User: The target is bacterial N5-carboxyaminoimidazole ribonucleotide mutase.

Target sequence: MASAHRTPAVVRDFSENAAERGFSCIIAGAGMAAHLPGVIASYTTLPVIGVPLESGSLQGMDALLAIVQMPSGMPVATMAINGAKNAALLAVQLGAVTDPVLAKKYKAYRNDMEMQVVEKNKKIQTTVQSM

Starting nanobody, numbered sequentially along its chain: QVQLQESGGGLVQAGGSLRLSCTTSGFTDSVIALSWFRQAPGEEREFVGAIGTVIGDTDYADSVEGRFTISRDNAKNTFYLQMNSLKTEDTAVYYCARFLRFGVYVLVISDDVVWGQGTQVTVSS

Co-folded model of the target and the binder:
Amino acid sequence: MASAHRTPAVVRDFSENAAERGFSCIIAGAGMAAHLPGVIASYTTLPVIGVPLESGSLQGMDALLAIVQMPSGMPVATMAINGAKNAALLAVQLGAVTDPVLAKKYKAYRNDMEMQVVEKNKKIQTTVQSM
Amino acid sequence: QVQLQESGGGLVQAGGSLRLSCTTSGFTDSVIALSWFRQAPGEEREFVGAIGTVIGDTDYADSVEGRFTISRDNAKNTFYLQMNSLKTEDTAVYYCARFLRFGVYVLVISDDVVWGQGTQVTVSS
């Protein structure tokens, strides 16, 4: 099965109608189509989160630069190259502003992440002391 | 690169249950959402449900909500579609795909969507 193709008309339809369909934000991945997040941002007033994907000889730097240099007035919240996880987390944060179930899940995620750091630090200190 | 492989399809009687698997391989950190779609003969692909991989939030099409459940096993890089109370109109080829959609609130648009090969589910009356 090959990768799916999306025509410009399909991208426009999804972008223009996303708010009416109940979406709060759009994550736009840009590999070979480095302009995609900017094109999406031109068709919607929803927040657009751009993820430059590693591709080609510049390994995503071209996609990153195409996204961060949006014209004044049309922002795209740009993640690092291959920063899909942080894009997903930002989208959760946006939904959590109005959704208490998501807010509770996000707070639990952050607490779990803090506990993992504490556990790693204890292991490092124990290893150093046993030397 | 990410590769997706569906399995677990088959023939089942109406009212029965079936669990599909989607195994991911390659650059799996890029799989922030896994979606299930289905396609009946002569129809366009239809969204079934999705799971966000970071906090495990799920979203389902109205036609399957309450009957289908998506879950993930991080250790096996595998996502599951548990299908209960199957109906004859659930007969289709089921596909998993990276990205496309997760959660009620998030639309994902990407030029590098990856699809699996599909697995046939047939529900007999």
């Amino acid at each position: 099965m090959a990768s799916a193709h999306r025509t410009p008309a399909v991208v426009r339809d999804f972008s223009e109608n996303a708010a009416e369909r109940g979406f709060s934000c759009i994550i736009a991945g840009a590999g070979m189509a480095a302009h995609l997040p900017g094109v999406i941002a031109s068709y919607t007033t929803l927040p657009v989160i751009g993820v430059p994907l590693e591709s080609g000889s510049l390994q995503g730097m071209d996609a990153l630069l195409a996204i961060v240099q949006m014209p004044s007035g049309m922002p795209v919240a740009t993640m690092a190259i291959n920063g899909a996880k942080n894009a997903a987390l930002l989208a959760v944060q946006l939904g959590a502003v109005t959704d208490p179930v998501l807010a509770k899940k996000y707070k639990a995620y952050r607490n779990d992440m803090e506990m993992q750091v504490v556990e790693k630090n204890k292991k490092i200190q124990t290893t150093v002391q046993s030397m | 690169q990410v590769q997706l492989q569906e399995s677990g399809g088959g023939l089942v009687q109406a009212g029965g249950s079936l669990r599909l698997s989607c195994t991911t391989s390659g650059f799996t950190d890029s799989v922030i959402a896994l979606s299930w779609f289905r396609q009946a003969p002569g129809e366009e692909r239809e969204f079934v449900g999705a799971i966000g991989t970071v906090i495990g939030d799920t979203d389902y099409a109205d036609s399957v909500e309450g009957r289908f459940t998506i879950s993930r096993d991080n250790a096996k890089n595998t996502f599951y579609l548990q299908m209960n109370s199957l109906k004859t109109e659930d007969t289709a080829v089921y596909y998993c795909a990276r990205f496309l959609r997760f959660g009620v609130y998030v639309l994902v648009i990407s030029d590098d969507v990856v699809w699996g090969q599909g697995t046939q589910v047939t529900v007999s009356s």

All structures and binding effects here are computed predictions, not measurements.

What does I55M do to the binder?

Model: The candidate ranks about the same, so the starting design remains the template. In CDR2, Ile55 rests against target Val92, Lys105 and Tyr109. The longer methionine keeps these partners and reaches target Tyr106, while binder Phe102 loses target Ile27. This patch appears to accept either hydrophobic side chain.

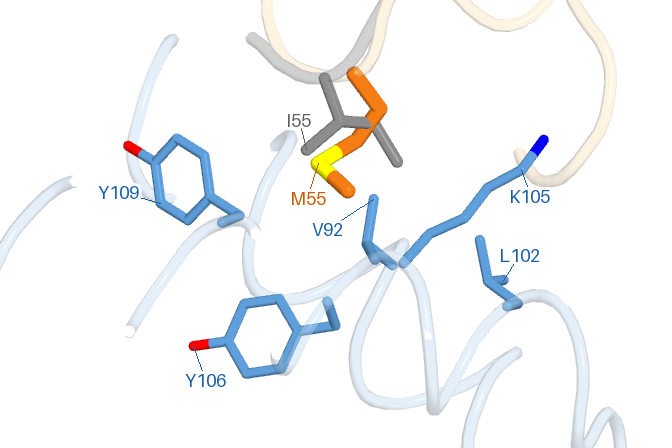
I55M near target Val92, Lys105, Tyr106 and Tyr109, with the old side chain gray, the new one orange and target residues blue. Only one of the repeated predictions is pictured each time, with dashes for its possible hydrogen bonds; the text counts only contacts that most of the models share.

User: What about I55Y/L107M?

Model: It ranks far lower. In the template, CDR3 Leu107 lies against target Phe14, Phe23 and Ile26, and its backbone pairs with the target strand at Cys25 and Ile27. The candidate cannot be placed reliably, so its contacts are unknown. Tyrosine may crowd the CDR2 patch, or methionine may fit the leucine site poorly.

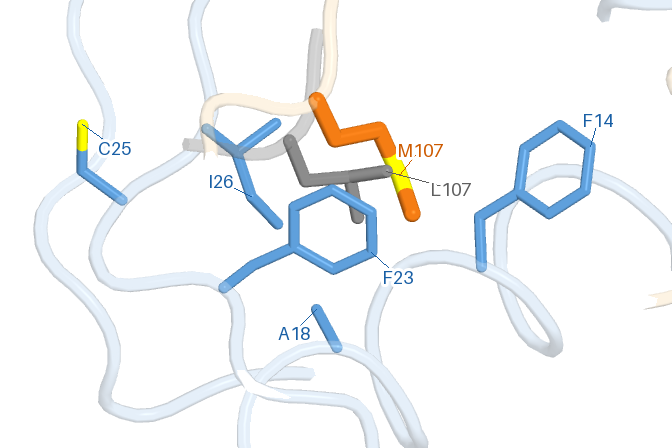
L107M beside target Phe14, Phe23 and Ile26.

User: How does D111K fare?

Model: It is predicted to bind more weakly. CDR3 Asp111 hydrogen-bonds to the backbone of the target loop at Gly31, Met32 and Ala33. Lysine is longer, positive and unable to accept bonds from backbone NH groups. It may suit this loop poorly, though the model gives no dependable arrangement to check.

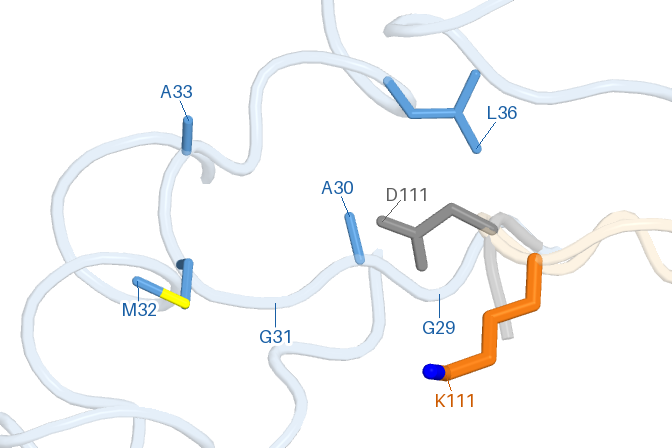
D111K at target Gly31, Met32 and Ala33.

User: And D57R/I109V?

Model: This pair ranks lower. CDR2 Asp57 only grazes target Lys105, whereas CDR3 Ile109 contacts target Ile26 and Ile40 and shares backbone bonds with Ile27 and Gly29. Arginine might repel the lysine, and valine offers less nonpolar surface, but the candidate's placement is too uncertain to support either explanation.

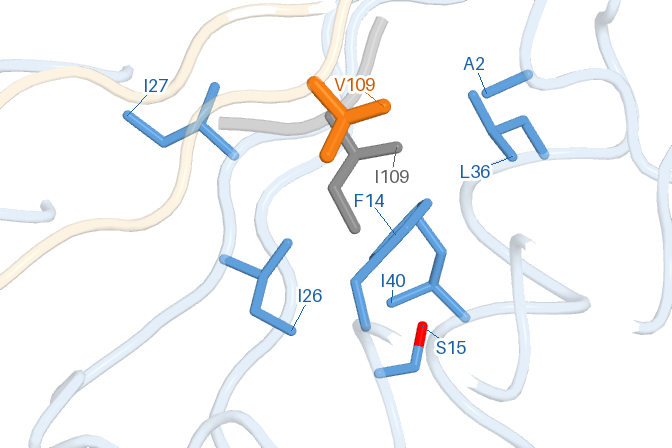
I109V near target Ile26, Ile27 and Ile40.

User: What happens with V104G/D111I?

Model: The modelled interface improves, and this becomes the template. CDR3 position 104 skims target Gly22 and Phe23 before and after. Ile111 gives up the aspartate's hydrogen bonds and only brushes the target loop. Elsewhere, binder Tyr105 gains target Gly95, and binder Ile109 and Ser110 engage target Arg6, while binder Asp112 and Trp115 lose target Leu53 and Met1, respectively. Glycine may ease a bend in CDR3, but neither mutation is tested alone.

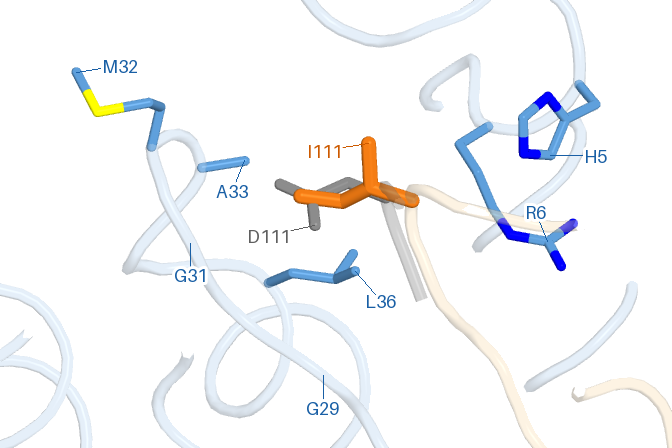
D111I with target Arg6, Gly31, Met32 and Ala33.

User: What does V31F do?

Model: It is predicted to bind more tightly and is carried forward. Neither valine nor phenylalanine at this CDR1 position makes lasting contact with the target, and binder Ile109 loses target Arg6. The contacts do not explain the gain.

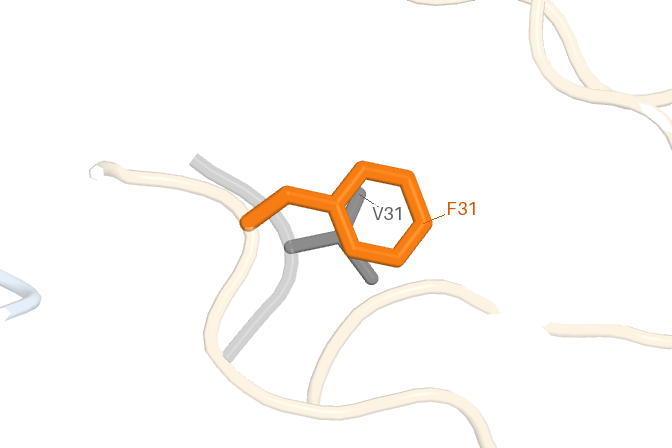
V31F, with no target residue close enough to be drawn.

User: How about V106L/V113W?

Model: The modelled interface deteriorates. In CDR3, Leu106 keeps valine's contacts with target Cys25, Ile27 and Ala91, and Trp113 reaches target Ala4 where valine had no stable partner. Binder Ile111 gains target Ala33, but binder Arg101 loses target Phe23, and binder Phe102 trades target Ile27 and Ala88 for Phe14. Added bulk at either site may shift the loop.

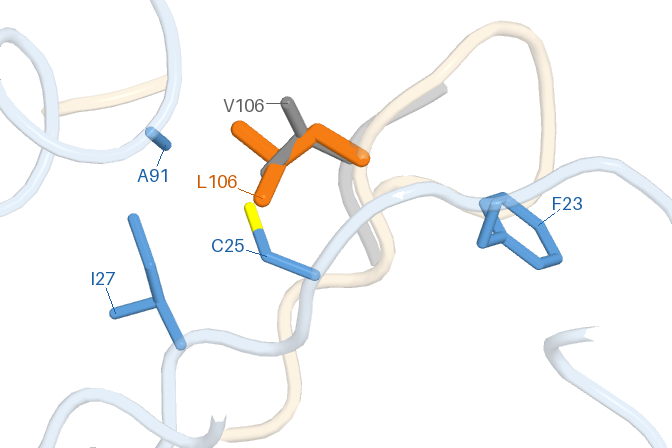
V106L against target Cys25, Ile27 and Ala91.

User: And V108F/V113E?

Model: The candidate ranks lower. CDR3 Phe108 settles against target Ile27, which valine only grazed, while Glu113 makes glancing contact with target Ser3, Ala4 and Arg6. The added contacts do not account for the decline, and either mutation could be responsible.

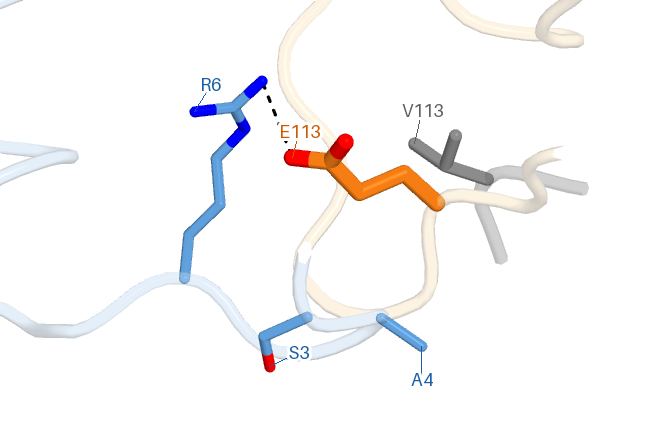
V113E near target Ser3, Ala4 and Arg6.

User: What comes of I32V?

Model: It is predicted to bind much more weakly. CDR1 Ile32 sits on Ala84 and Ala88 of a target helix. Valine keeps both partners, and binder Ile111 gains target Ala33. The shorter side chain may fill the space less well in this template, but the contacts alone do not explain so large a drop.

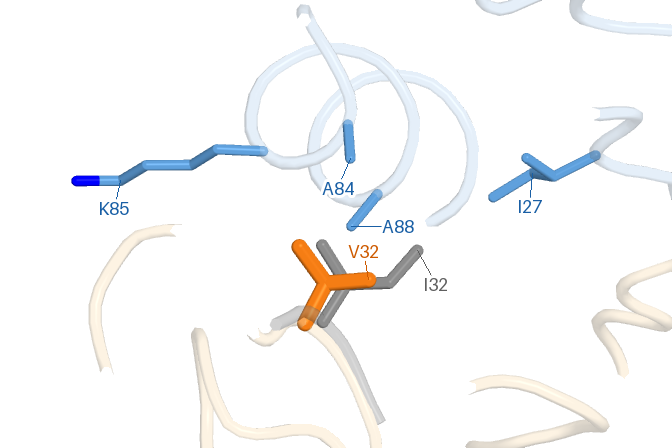
I32V beside target Ile27, Ala84 and Ala88.

User: What about Y105G/I111D?

Model: It ranks lower. CDR3 Tyr105 lies against target Ser24, Val92, Gly95 and Leu102. Glycine stays hydrogen-bonded to Ser24 but loses that packing and the backbone bond to target Cys25. Binder Asp111 bonds to target Gly29, Gly31 and Ala33, which suggests that the missing ring costs more than these bonds return.

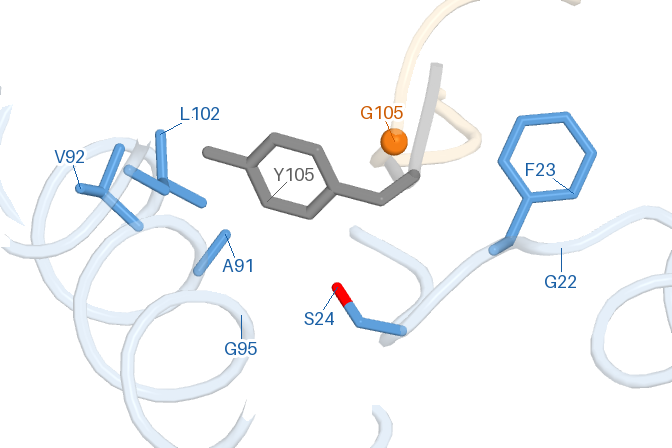
Y105G with target Ser24, Val92, Gly95 and Leu102.

User: How does I55F/Y105E do?

Model: It ranks far lower, with no trustworthy placement on the target. Binder Ile55 and Tyr105 both lean on target Val92 in the template, so the mutations alter neighboring parts of one surface. A rigid ring may not fit at 55, and a charge at 105 would probably be costly among nonpolar residues.

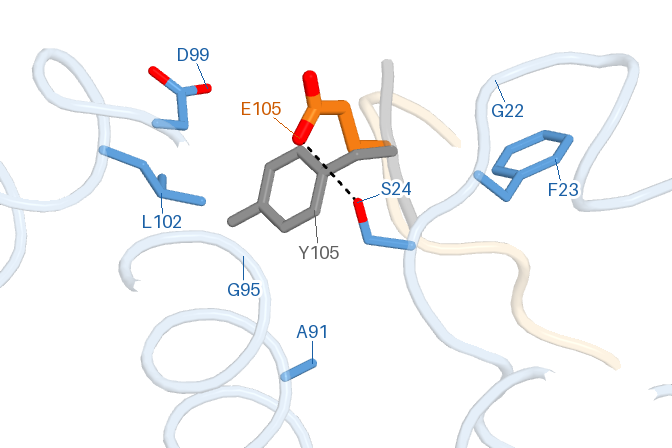
Y105E near target Ala91, Gly95, Asp99 and Leu102.

User: And F99G/I111D?

Model: This candidate ranks higher and becomes the template. CDR3 position 99 has no persistent target contact with either residue. Where Ile111 only skimmed the target loop, Asp111 nestles against Ala30, Gly31 and Ala33, pairs its backbone with Gly29, and bonds to the backbone of Gly31, Met32 and Ala33.

Binder Val108 and Asp112 gain target Ile27 and Leu53, respectively. Binder Arg101 loses target Phe23, and binder Phe102 moves from target Ile27 and Ala88 to Phe14. The aspartate's bonds plausibly help, and glycine may let CDR3 settle differently, but their shares cannot be separated.

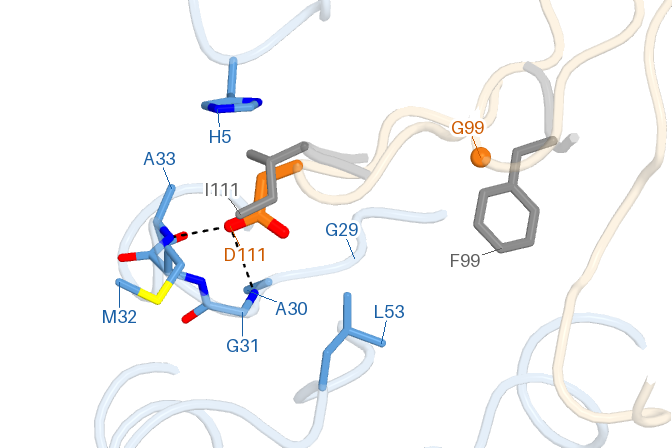
I111D and F99G, with target Gly29 through Ala33 and Leu53.

User: What does V106T/L107V do?

Model: The modelled interface deteriorates sharply. Binder Thr106 adds a hydrogen bond to the backbone of target Cys25 but loses contact with Ile27. Binder Val107 keeps the strand pairing yet no longer reaches target Phe14. Backbone bonds here seem to need the support of well-fitting hydrophobic side chains.

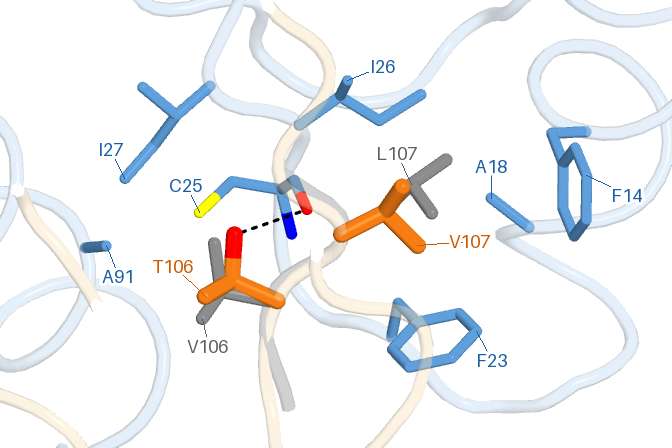
L107V and V106T among target Phe14, Phe23, Cys25, Ile26 and Ile27.

User: How about S30D/F102V?

Model: It is predicted to bind more weakly. CDR1 Ser30 lightly touches target Asn82 and Ala84, and aspartate brushes only Ala84. In CDR3, Phe102 meets target Phe14, whereas valine finds no stable partner. Losing that aromatic contact is a plausible cause, though Asp30 may contribute.

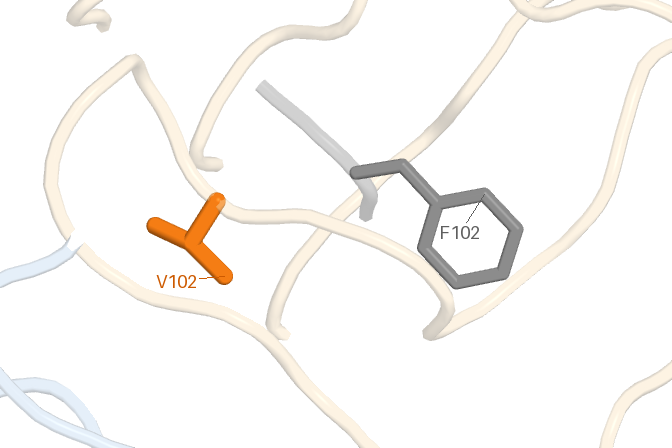
F102V, with the old binder laid onto the new pose and no target residue close enough to be drawn.

User: And Y105R/V113T?

Model: The pair ranks lower. Binder Arg105 remains bonded to target Ser24 but loses tyrosine's contacts with Ala91, Val92 and Leu102. Binder Thr113 merely grazes target His5, while binder Ile55 and Val108 lose target Lys105 and Ile27, respectively. A charged side chain appears to be a poor substitute for the ring on this nonpolar surface.

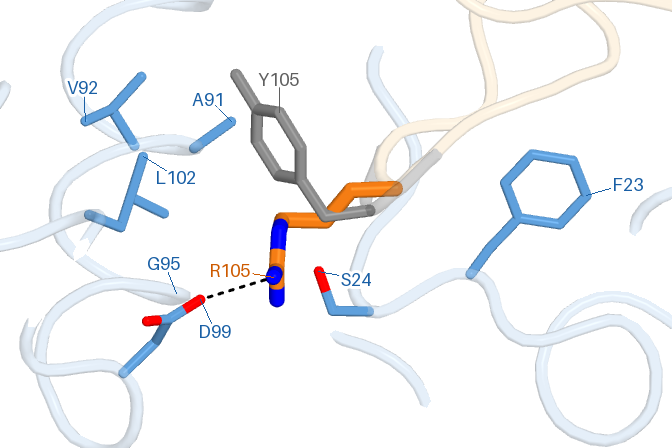
Y105R beside target Ser24, Ala91, Val92 and Leu102.

User: What happens with F31L/I32V?

Model: The ranking is essentially unchanged, and the template stays. Binder position 31 brushes target Ala84 either way. Binder Val32 keeps target Ala84 and Ala88 but loses Ile27, which isoleucine reaches in this template. Since I32V alone ranked far lower earlier, its cost seems to depend on context, perhaps on Leu31 or the intervening CDR3 mutations.

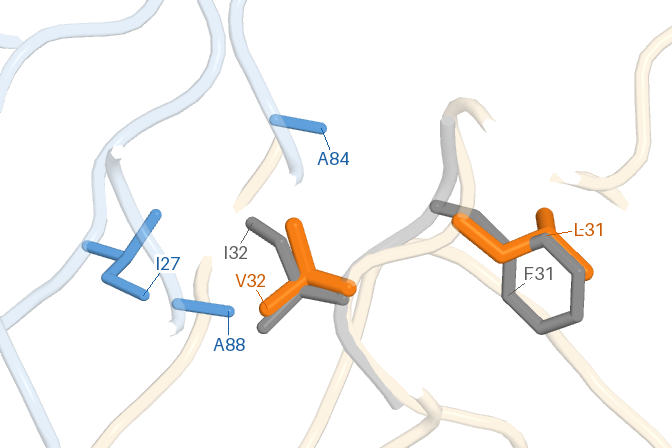
I32V and F31L near target Ile27, Ala84 and Ala88.

User: What does V54E do?

Model: Predicted binding stays about level, so the mutation is not kept. CDR2 Val54 contacts target Lys85, Leu89 and Tyr109, and glutamate retains all but Tyr109. Its negative charge near Lys85 might offset that loss, although no salt bridge is seen.

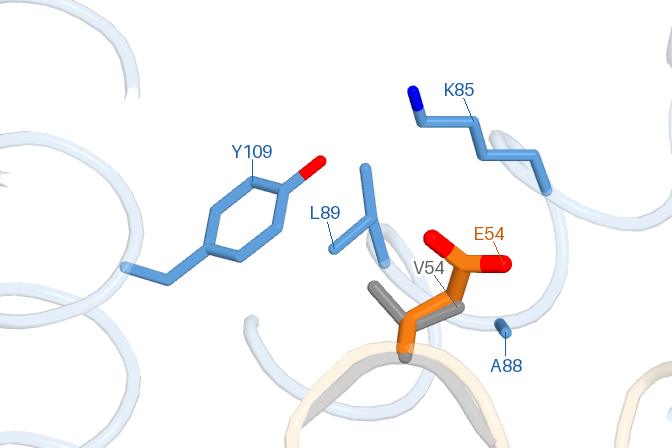
V54E with target Lys85, Leu89 and Tyr109.

User: How does Y105L/D111S fare?

Model: It ranks far lower. Binder Leu105 keeps target Val92 and Leu102 but loses Ala91. Binder Ser111 still bonds to target Gly29 and Gly31, but no longer to Met32 or Ala33, and covers less of the loop. Binder Val106 gains target Ile26, while binder Val108 loses target Ile27. Partial losses at both ends of the paired strand may add up.

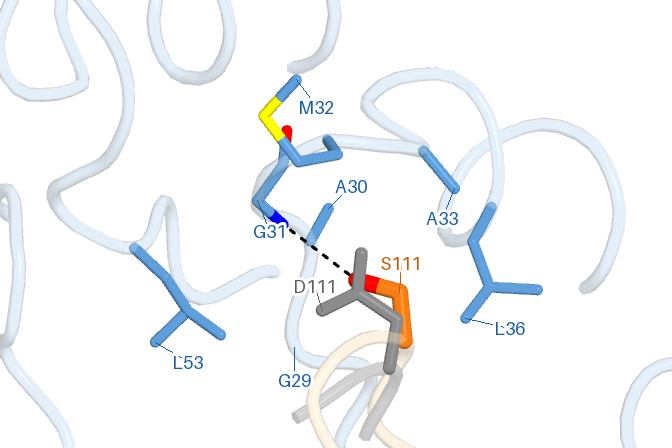
D111S at target Gly29, Gly31, Met32 and Ala33.

User: Which design is best overall?

Model: The template carrying V31F/F99G/V104G, with position 111 back to its original aspartate, ranks far higher than the start.

Its sequence is: QVQLQESGGGLVQAGGSLRLSCTTSGFTDSFIALSWFRQAPGEEREFVGAIGTVIGDTDYADSVEGRFTISRDNAKNTFYLQMNSLKTEDTAVYYCARGLRFGGYVLVISDDVVWGQGTQVTVSS

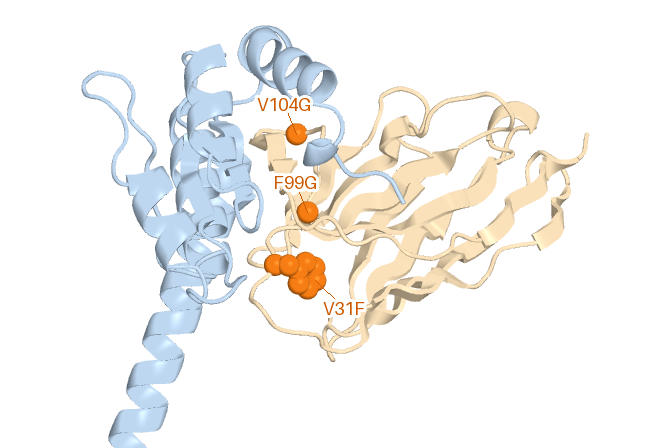
The whole final complex, with the target pale blue, the binder pale orange and side chains that differ from the start as orange spheres.

User: What does this target want from a binder?

Model: The predictions favor a CDR3 whose backbone pairs along target Ser24 to Gly29, supported by hydrophobic side chains. Binder Tyr105 covers target Ala91, Val92 and Leu102, while binder Val106, Leu107 and Ile109 reach target Ile27, Phe14 and Ile40, respectively. Binder Phe102 adds an aromatic contact, and Asp111 suits the backbone of the target's Gly31 loop, although isoleucine there also appears in improved candidates.

Outside CDR3, binder Ile32 is the safer choice against the target's helical alanines, position 55 accepts isoleucine or methionine, and 54 tolerates valine or glutamate. The favored design also has Phe31, Gly99 and Gly104, which make little or no target contact and may act through loop shape.

The predictions disfavor lysine at binder position 111. With less certainty, because the mutations come in pairs, they also argue against aromatic rings at 55, removing the rings at 102 or 105, serine at 111, and changing the size or polarity of the hydrophobic run from 106 to 109.